# Reshaping a nanobody against a tRNA-binding domain

A single methionine lies among the isoleucines, glycines and charged residues of this site on the tRNA-binding domain of the phenylalanine--tRNA ligase beta subunit from Lactobacillus acidophilus. The binder is a 125-residue nanobody. All structures and binding effects here come from computation, not experiment.

Target sequence: EEGLKKLVVGKVIDCEGVEGTHLHLTHVDVGEDEPLQIVCGAPNVAAGELVIVALHGARIAGNEKIKKGKIRGIESYGMICGLQEIGFSDSVVPEEFADGIYVFPEDADVKPGQDVY

Starting nanobody: EVQLVESGGGVVQPGGSLRLSCAASGFTFRRYAMYWYRQAAGIERELIAYIYDADEIDYVDSVKGRFTISRDNSENTMYLQMNSLRAEDTGLYYCARPISPFFVTFDGGEDNKHWGQGTLVTVSS

Co-folded model of the target and the binder:
Amino acid sequence: EEGLKKLVVGKVIDCEGVEGTHLHLTHVDVGEDEPLQIVCGAPNVAAGELVIVALHGARIAGNEKIKKGKIRGIESYGMICGLQEIGFSDSVVPEEFADGIYVFPEDADVKPGQDVY
Amino acid sequence: EVQLVESGGGVVQPGGSLRLSCAASGFTFRRYAMYWYRQAAGIERELIAYIYDADEIDYVDSVKGRFTISRDNSENTMYLQMNSLRAEDTGLYYCARPISPFFVTFDGGEDNKHWGQGTLVTVSS
């Protein structure tokens, strides 16, 4: 049952580029005592955003299981998702999010740690 | 269905050259970084080359100057040109894609990636 509870809302606390790459090092509040360190390759990731986080052990589209990983020696404890990663086809994804992660509207009634489903 | 199919492996003498191809299908190839890994008998898979685009390419030290990674997004194909081959280059060569364009891991484990089945390169005198 762990996979069902491992796609959660996160708030990106900080976001900085990884030198020589397109990747960004982030710390994301997922409703736990300490934020998670996550490395993200999306062009639209930024501090302050509310995003979808696949935690260690989560299952995303295609029944793919997400595990923590290492990126250029940096531990990444989850994945920040686009809509395609949670099962939407390219044909229905708004153009705004077609090449990036999903970002909740600022006025969305969601909070860090909340299940996305 | 994500598919990665490697080809171009074979038997070659030391000092020789081979060109590997990785044909990709079932996903939007241009969105993804791509990797070449190799695995010699009895050891873990080793990342040897990585490409995001022409300005973001990396190699492990043991192949720098001898191997060249490239990609052709119009053909959904990644390549590895291997020159000056040595006996220690013998192994099974895999192409790989991250599970997401946004989650690009560099460890040698099977997690967080889609893998091809590999193509065998044998360098023997």
């Amino acid at each position: 049952e762990e996979g069902l509870k491992k796609l959660v809302v996160g708030k990106v606390i900080d976001c900085e580029g990884v030198e020589g790459t397109h990747l960004h090092l982030t710390h994301v509040d997922v409703g736990e005592d300490e934020p998670l360190q996550i490395v993200c390759g999306a062009p639209n990731v930024a501090a302050g955003e509310l995003v979808i986080v696949a935690l260690h052990g989560a299952r995303i589209a295609g029944n793919e299981k997400i595990k923590k990983g290492k990126i250029r020696g940096i531990e990444s404890y989850g994945m920040i998702c686009g809509l395609q990663e949670i099962g939407f086809s390219d044909s229905v994804v708004p153009e705004e999010f077609a090449d990036g992660i999903y970002v909740f509207p600022e006025d969305a009634d969601v909070k860090p740690g909340q299940d996305v489903y | 269905e994500v598919q990665l199919v490697e080809s171009g492996g074979g038997v070659v003498q030391p000092g020789g050259s081979l060109r590997l191809s990785c044909a990709a299908s079932g996903f939007t190839f241009r969105r993804y970084a791509m990797y070449w890994y190799r695995q010699a008998a009895g050891i873990e898979r080793e990342l040897i080359a990585y490409i995001y685009d022409a300005d973001e390419i990396d190699y492990v030290d043991s192949v720098k100057g001898r191997f060249t990674i490239s990609r052709d997004n119009s053909e959904n194909t990644m390549y590895l040109q291997m020159n000056s081959l040595r006996a220690e280059d013998t192994g099974l060569y895999y192409c790989a894609r991250p599970i997401s364009p946004f989650f690009v891991t560099f460890d040698g484990g099977e997690d967080n990636k889609h893998w091809g089945q590999g193509t065998l390169v044998t360098v023997s005198s």

Numbering is sequential along each chain and follows no antibody scheme.

## Pro101Tyr

Does Pro101Tyr in CDR3 improve the fit to the target?

Prediction: No, binding worsens against the starting design. Proline only grazes target His22, Gly41 and Glu85. Tyrosine adds a hydrogen bond to the backbone of target Ala98, but binder Phe106 loses its backbone bond with target Lys70. The rigid proline may help shape the loop.

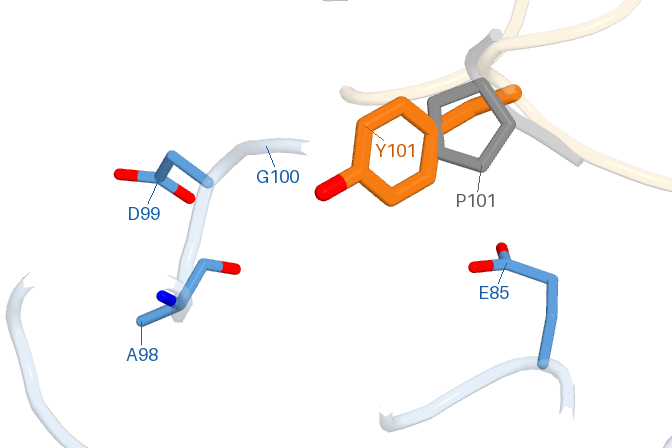
Pro101Tyr, old side chain gray and new orange, with target Glu85, Ala98 and Asp99 in blue. Dashes in these pictures mark polar contacts in a single prediction; the text follows the consensus of the predictions, so the two can differ.

## Phe102Asn

How does Phe102Asn in CDR3 alter the interaction?

Prediction: It is probably diminished. Phenylalanine lies against target Gly41, Ala42, Glu85 and Asp99 through Ile101. Asparagine keeps the backbone hydrogen bond to Gly41 and adds a bond to Glu85, but packs only against Ile101, likely a poor trade for the ring's broad surface.

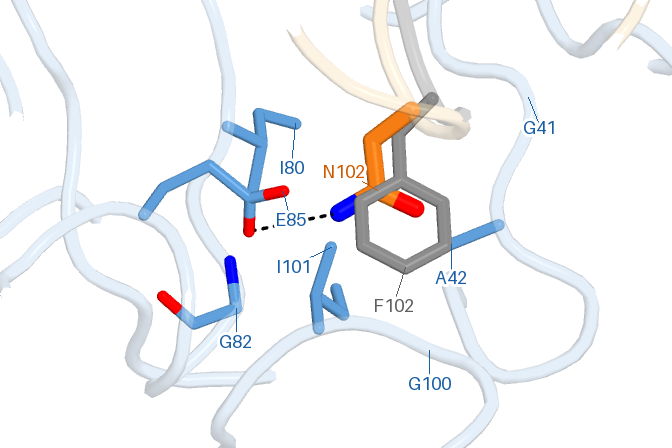
Phe102Asn with target Gly41, Ala42, Glu85 and Ile101.

## Arg31Met/Phe103Val

Does Arg31Met/Phe103Val enhance predicted affinity over the best design so far?

Prediction: No, it is diminished. In CDR1, methionine touches target Asp99 but cannot keep arginine's salt bridge. In CDR3, phenylalanine covers target Ser76, Gly78 and Met79, while the smaller valine reaches only Met79. Either loss could be responsible.

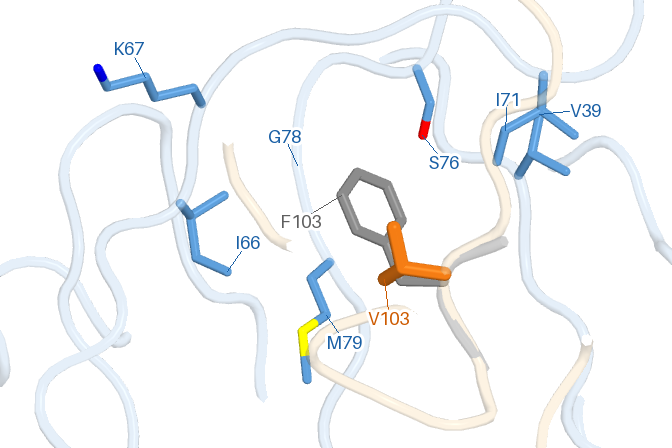
Phe103Val with target Ser76, Gly78 and Met79.

## His114Arg

Is the nanobody a worse binder after His114Arg in CDR3?

Prediction: No, it is expected to bind better, and this mutant becomes the best design so far. A hydrogen bond to Glu64, on a target strand, becomes a salt bridge, and binder Ser100 gains a hydrogen bond to target Glu85. Arginine's reach and dependable positive charge plausibly suit its acidic partner.

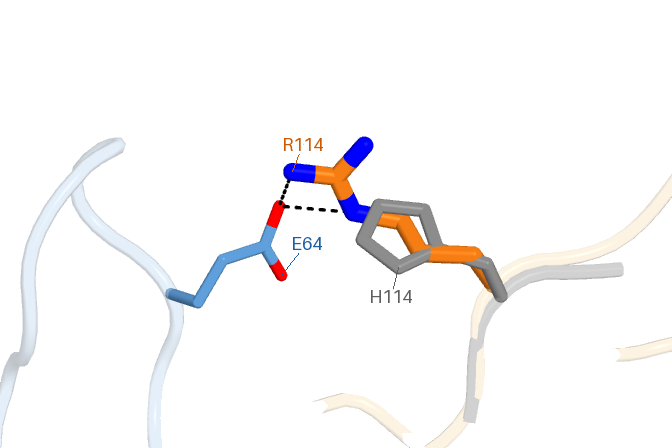
His114Arg with target Glu64.

## Glu56Asp

Does Glu56Asp in CDR2 improve complementarity?

Prediction: No, binding worsens greatly. Glutamate rests against target Thr21 and His22, hydrogen bonding to the histidine's backbone and side chain. Aspartate has the same charge but is one carbon shorter, so reach may matter. The mutant cannot be placed reliably, leaving its contacts unknown.

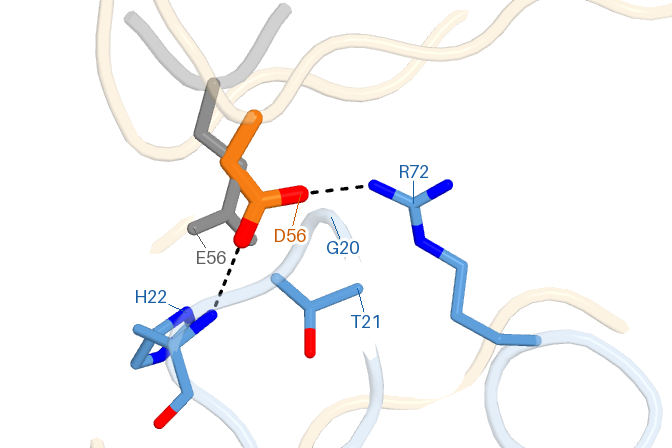
Glu56Asp with target Thr21, His22 and Arg72.

## Thr28His

What does Thr28His in CDR1 do to the interaction?

Prediction: It leaves it essentially unaltered, so threonine stays. Histidine hydrogen bonds to Asp90 on a target helix, which threonine only brushes here. Contacts lost between CDR3 and target Ile71 and Arg72 may offset that gain.

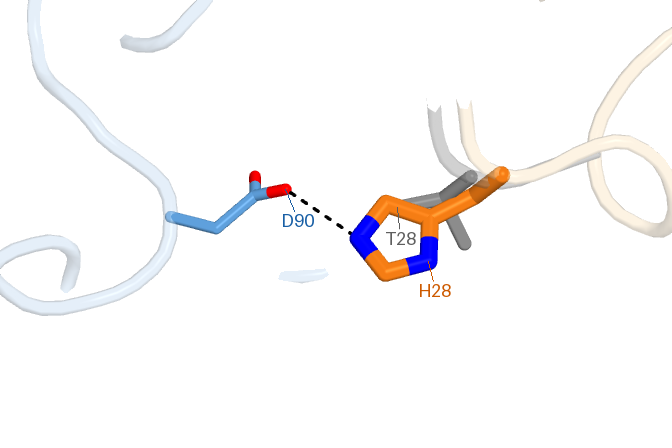
Thr28His with target Asp90.

## Val104Phe

Does Val104Phe in CDR3 raise modelled affinity?

Prediction: No, it falls sharply. Valine touches target Leu23, and phenylalanine adds Ile71. However, binder Thr105 loses Ile71, and binder Ser100 and Phe103 lose their bond to target Glu85 and contact with Gly78, respectively. The larger ring may crowd its own loop.

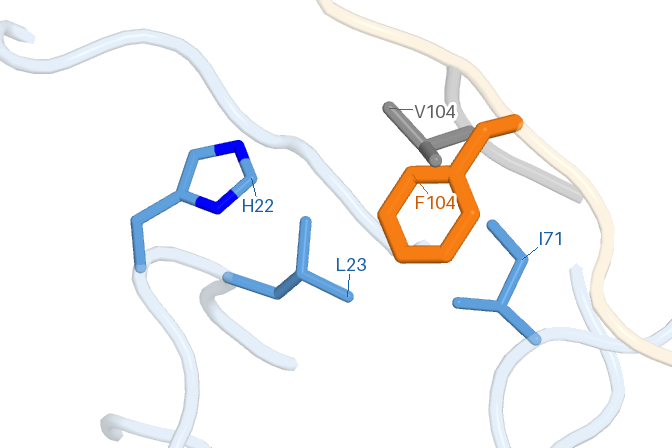
Val104Phe with target His22, Leu23 and Ile71.

## Tyr52His

Does Tyr52His in CDR2 make a worse binder than the best design so far?

Prediction: Yes, it binds worse in the model. Both rings lean on target His22, so the local contact offers no explanation. Farther away, binder Arg31 switches its salt bridge from target Asp99 to Glu85, and binder Ser100 loses its hydrogen bond to that glutamate.

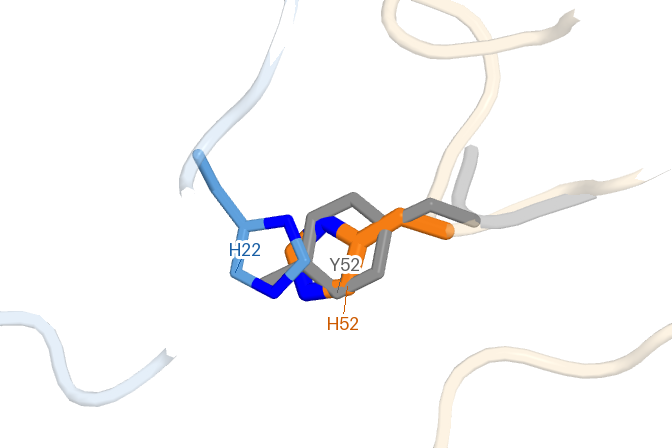
Tyr52His with target His22.

## Tyr52Thr

Does Tyr52Thr give a better match to the target?

Prediction: No, binding becomes far worse. A short, branched threonine may be unable to replace tyrosine against target His22, but the modelled complex is too uncertain to confirm this.

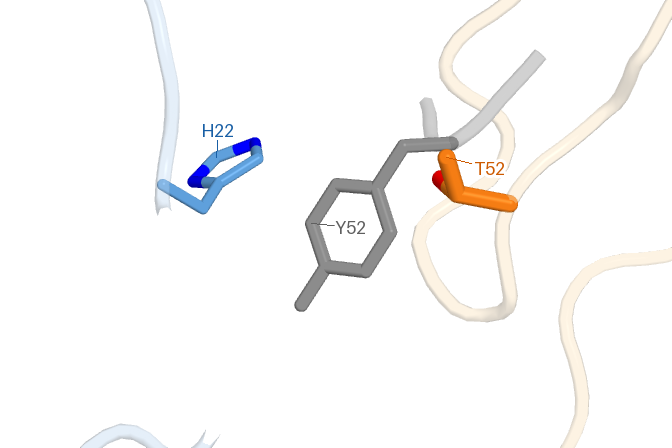
Tyr52Thr with target His22.

## Tyr52Gln/Phe106Asp

How does Tyr52Gln/Phe106Asp affect the interaction?

Prediction: It is enhanced, and both changes join Arg114 in the best design so far. In CDR3, aspartate keeps phenylalanine's backbone bond with target Lys70 and contact with Ile71, and trades packing against Arg72 for a hydrogen bond to its backbone. A negative charge plausibly suits this basic stretch. Binder Gln52 has no lasting contact, and binder Glu56 loses contacts with target Thr21 and His22. Neither change is tested alone, so neither takes the credit.

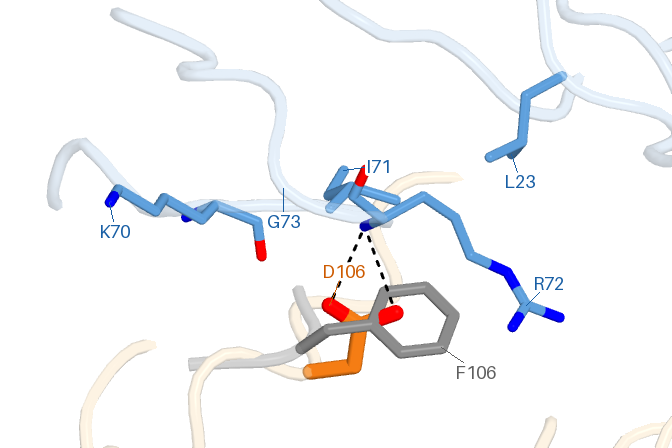
Phe106Asp with target Lys70, Ile71 and Arg72.

## Glu56Leu

Does the Glu56Leu mutant show higher predicted affinity?

Prediction: No, it is lower. Binder Glu56 now forms a salt bridge with target Arg72, which the uncharged leucine scarcely reaches. Binder Asp106 picks up a bridge to that arginine, apparently without making up the loss.

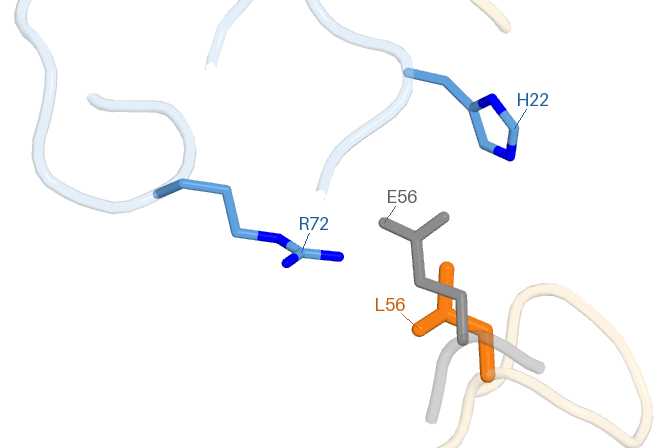
Glu56Leu with target His22 and Arg72.

## Asp58Gln/Asn112Trp

Is binding weaker after Asp58Gln/Asn112Trp?

Prediction: Yes, it is expected to be far weaker. Asp58 in CDR2 has no stable contact at this stage, while Asn112 in CDR3 lies against target Lys67 and bonds to its backbone. Bulky tryptophan may not fit there, but with two changes and no trustworthy structure the cause stays open.

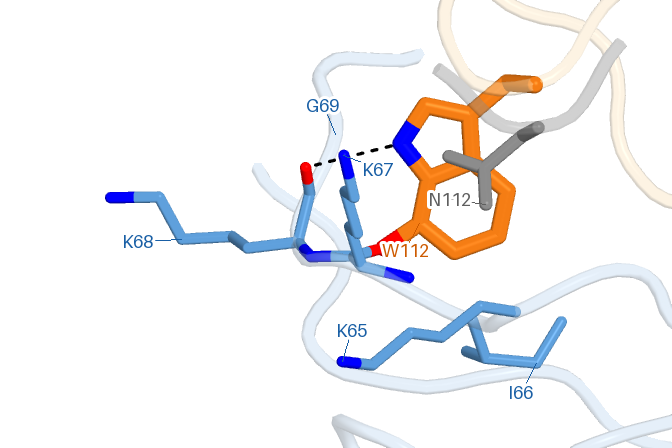
Asn112Trp with target Lys65 through Gly69.

## Arg31Gln/Phe103Gln

Does Arg31Gln/Phe103Gln improve complementarity at the interface?

Prediction: No, binding worsens greatly. Binder position 31 exchanges salt bridges with target Asp90 and Asp99 for a hydrogen bond to Asp99. Binder Gln103 keeps target Met79 and bonds to the Val39 backbone, but gives up Ile71 and Gly78. The nanobody also shifts on the target. Hydrogen bonds seem a poor replacement for the lost charge pairing and nonpolar packing.

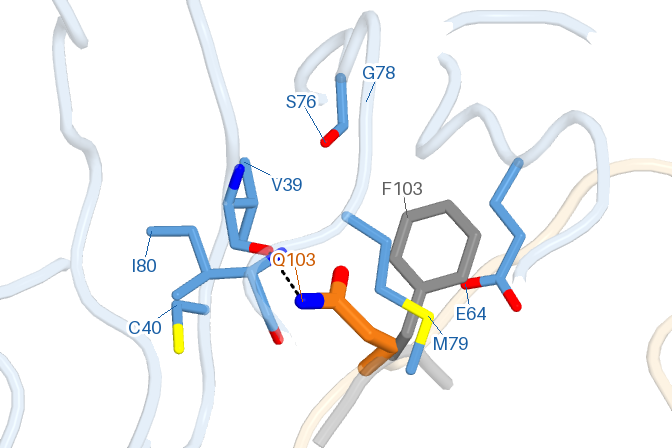
Phe103Gln with target Val39, Gly78 and Met79.

## Thr105Val

How does Thr105Val in CDR3 alter the interaction?

Prediction: It is enhanced, and the change is kept. Threonine sits against target Gly69, whereas valine meets Ile71. Replacing a hydroxyl with a methyl preserves the shape and likely suits this nonpolar partner. Binder Phe102 and Phe103 also gain contact with target Ile101 and Ile66, respectively.

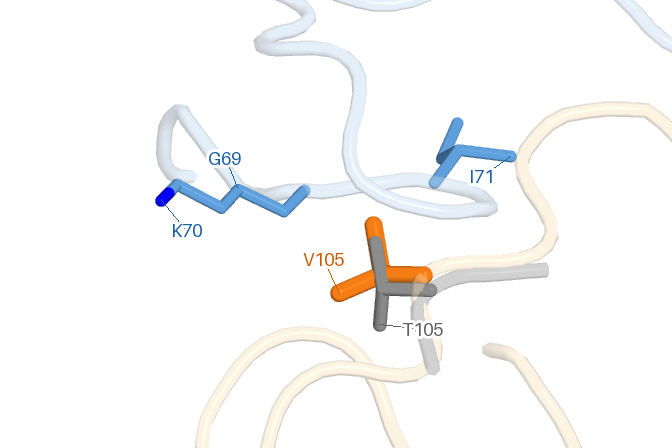
Thr105Val with target Gly69, Lys70 and Ile71.

## Phe103Tyr/Asp106Trp

Does Phe103Tyr/Asp106Trp enhance computed affinity over the best design so far?

Prediction: No, it is greatly diminished. Tyrosine adds hydrogen bonds to the target backbone at Lys67, Gly69 and Ser76 but loses Ile66. Tryptophan keeps the backbone bond with target Lys70 and still touches Arg72, yet loses Ile71 and aspartate's salt bridge and hydrogen bond to Arg72. Burying a hydroxyl, removing the charge or both may be costly.

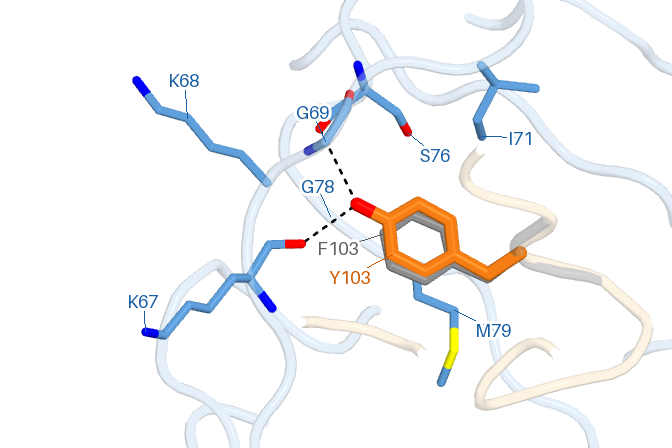
Phe103Tyr with target Lys67, Gly69, Ser76 and Met79.

## Tyr52Gln/Thr105Val/Phe106Asp/His114Arg

Which design comes out best? The one carrying these four changes is predicted to bind far better than the start, with a confidently modelled interface.

Final nanobody: EVQLVESGGGVVQPGGSLRLSCAASGFTFRRYAMYWYRQAAGIERELIAYIQDADEIDYVDSVKGRFTISRDNSENTMYLQMNSLRAEDTGLYYCARPISPFFVVDDGGEDNKRWGQGTLVTVSS

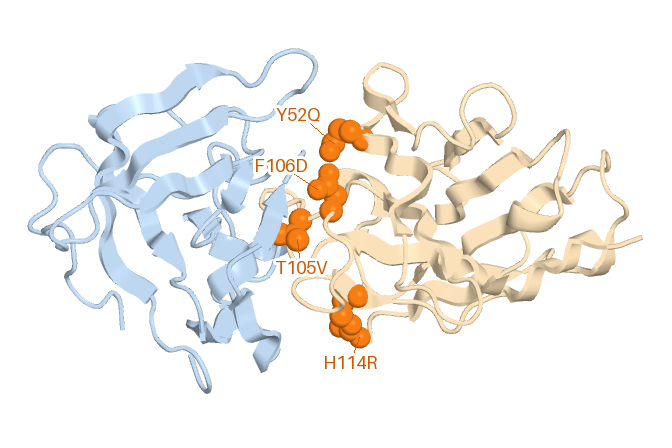
The final complex, target pale blue and binder pale orange, with changed side chains as orange spheres.

What does this target want from a binder?

The predictions favor an interface carried by CDR3, with a nonpolar center. Binder Phe102 lies against the target loops around Gly41 and Ile101, Phe103 against target Ile66, Ile71 and Met79, and the compact Val105 against target Ile71. Backbone hydrogen bonds tie binder positions 102 and 106 to target Gly41 and Lys70.

Around that center, they favor complementary charges: binder Arg114 opposite target Glu64, and binder Asp58 and Asp106 opposite target Arg72, though neither aspartate is tested alone. Binder position 56 appears to need glutamate's length and polarity near target His22. Gln52 also touches that histidine in the final model, but is supported only together with Asp106.

The predictions argue against large rings at binder positions 101 and 104, histidine or threonine at 52, and probably a small polar residue at 102. Every mutant replacing Phe103 fares worse, although each carries a second change. Added hydrogen bonds seldom appear to pay when existing packing or charge pairing is given up.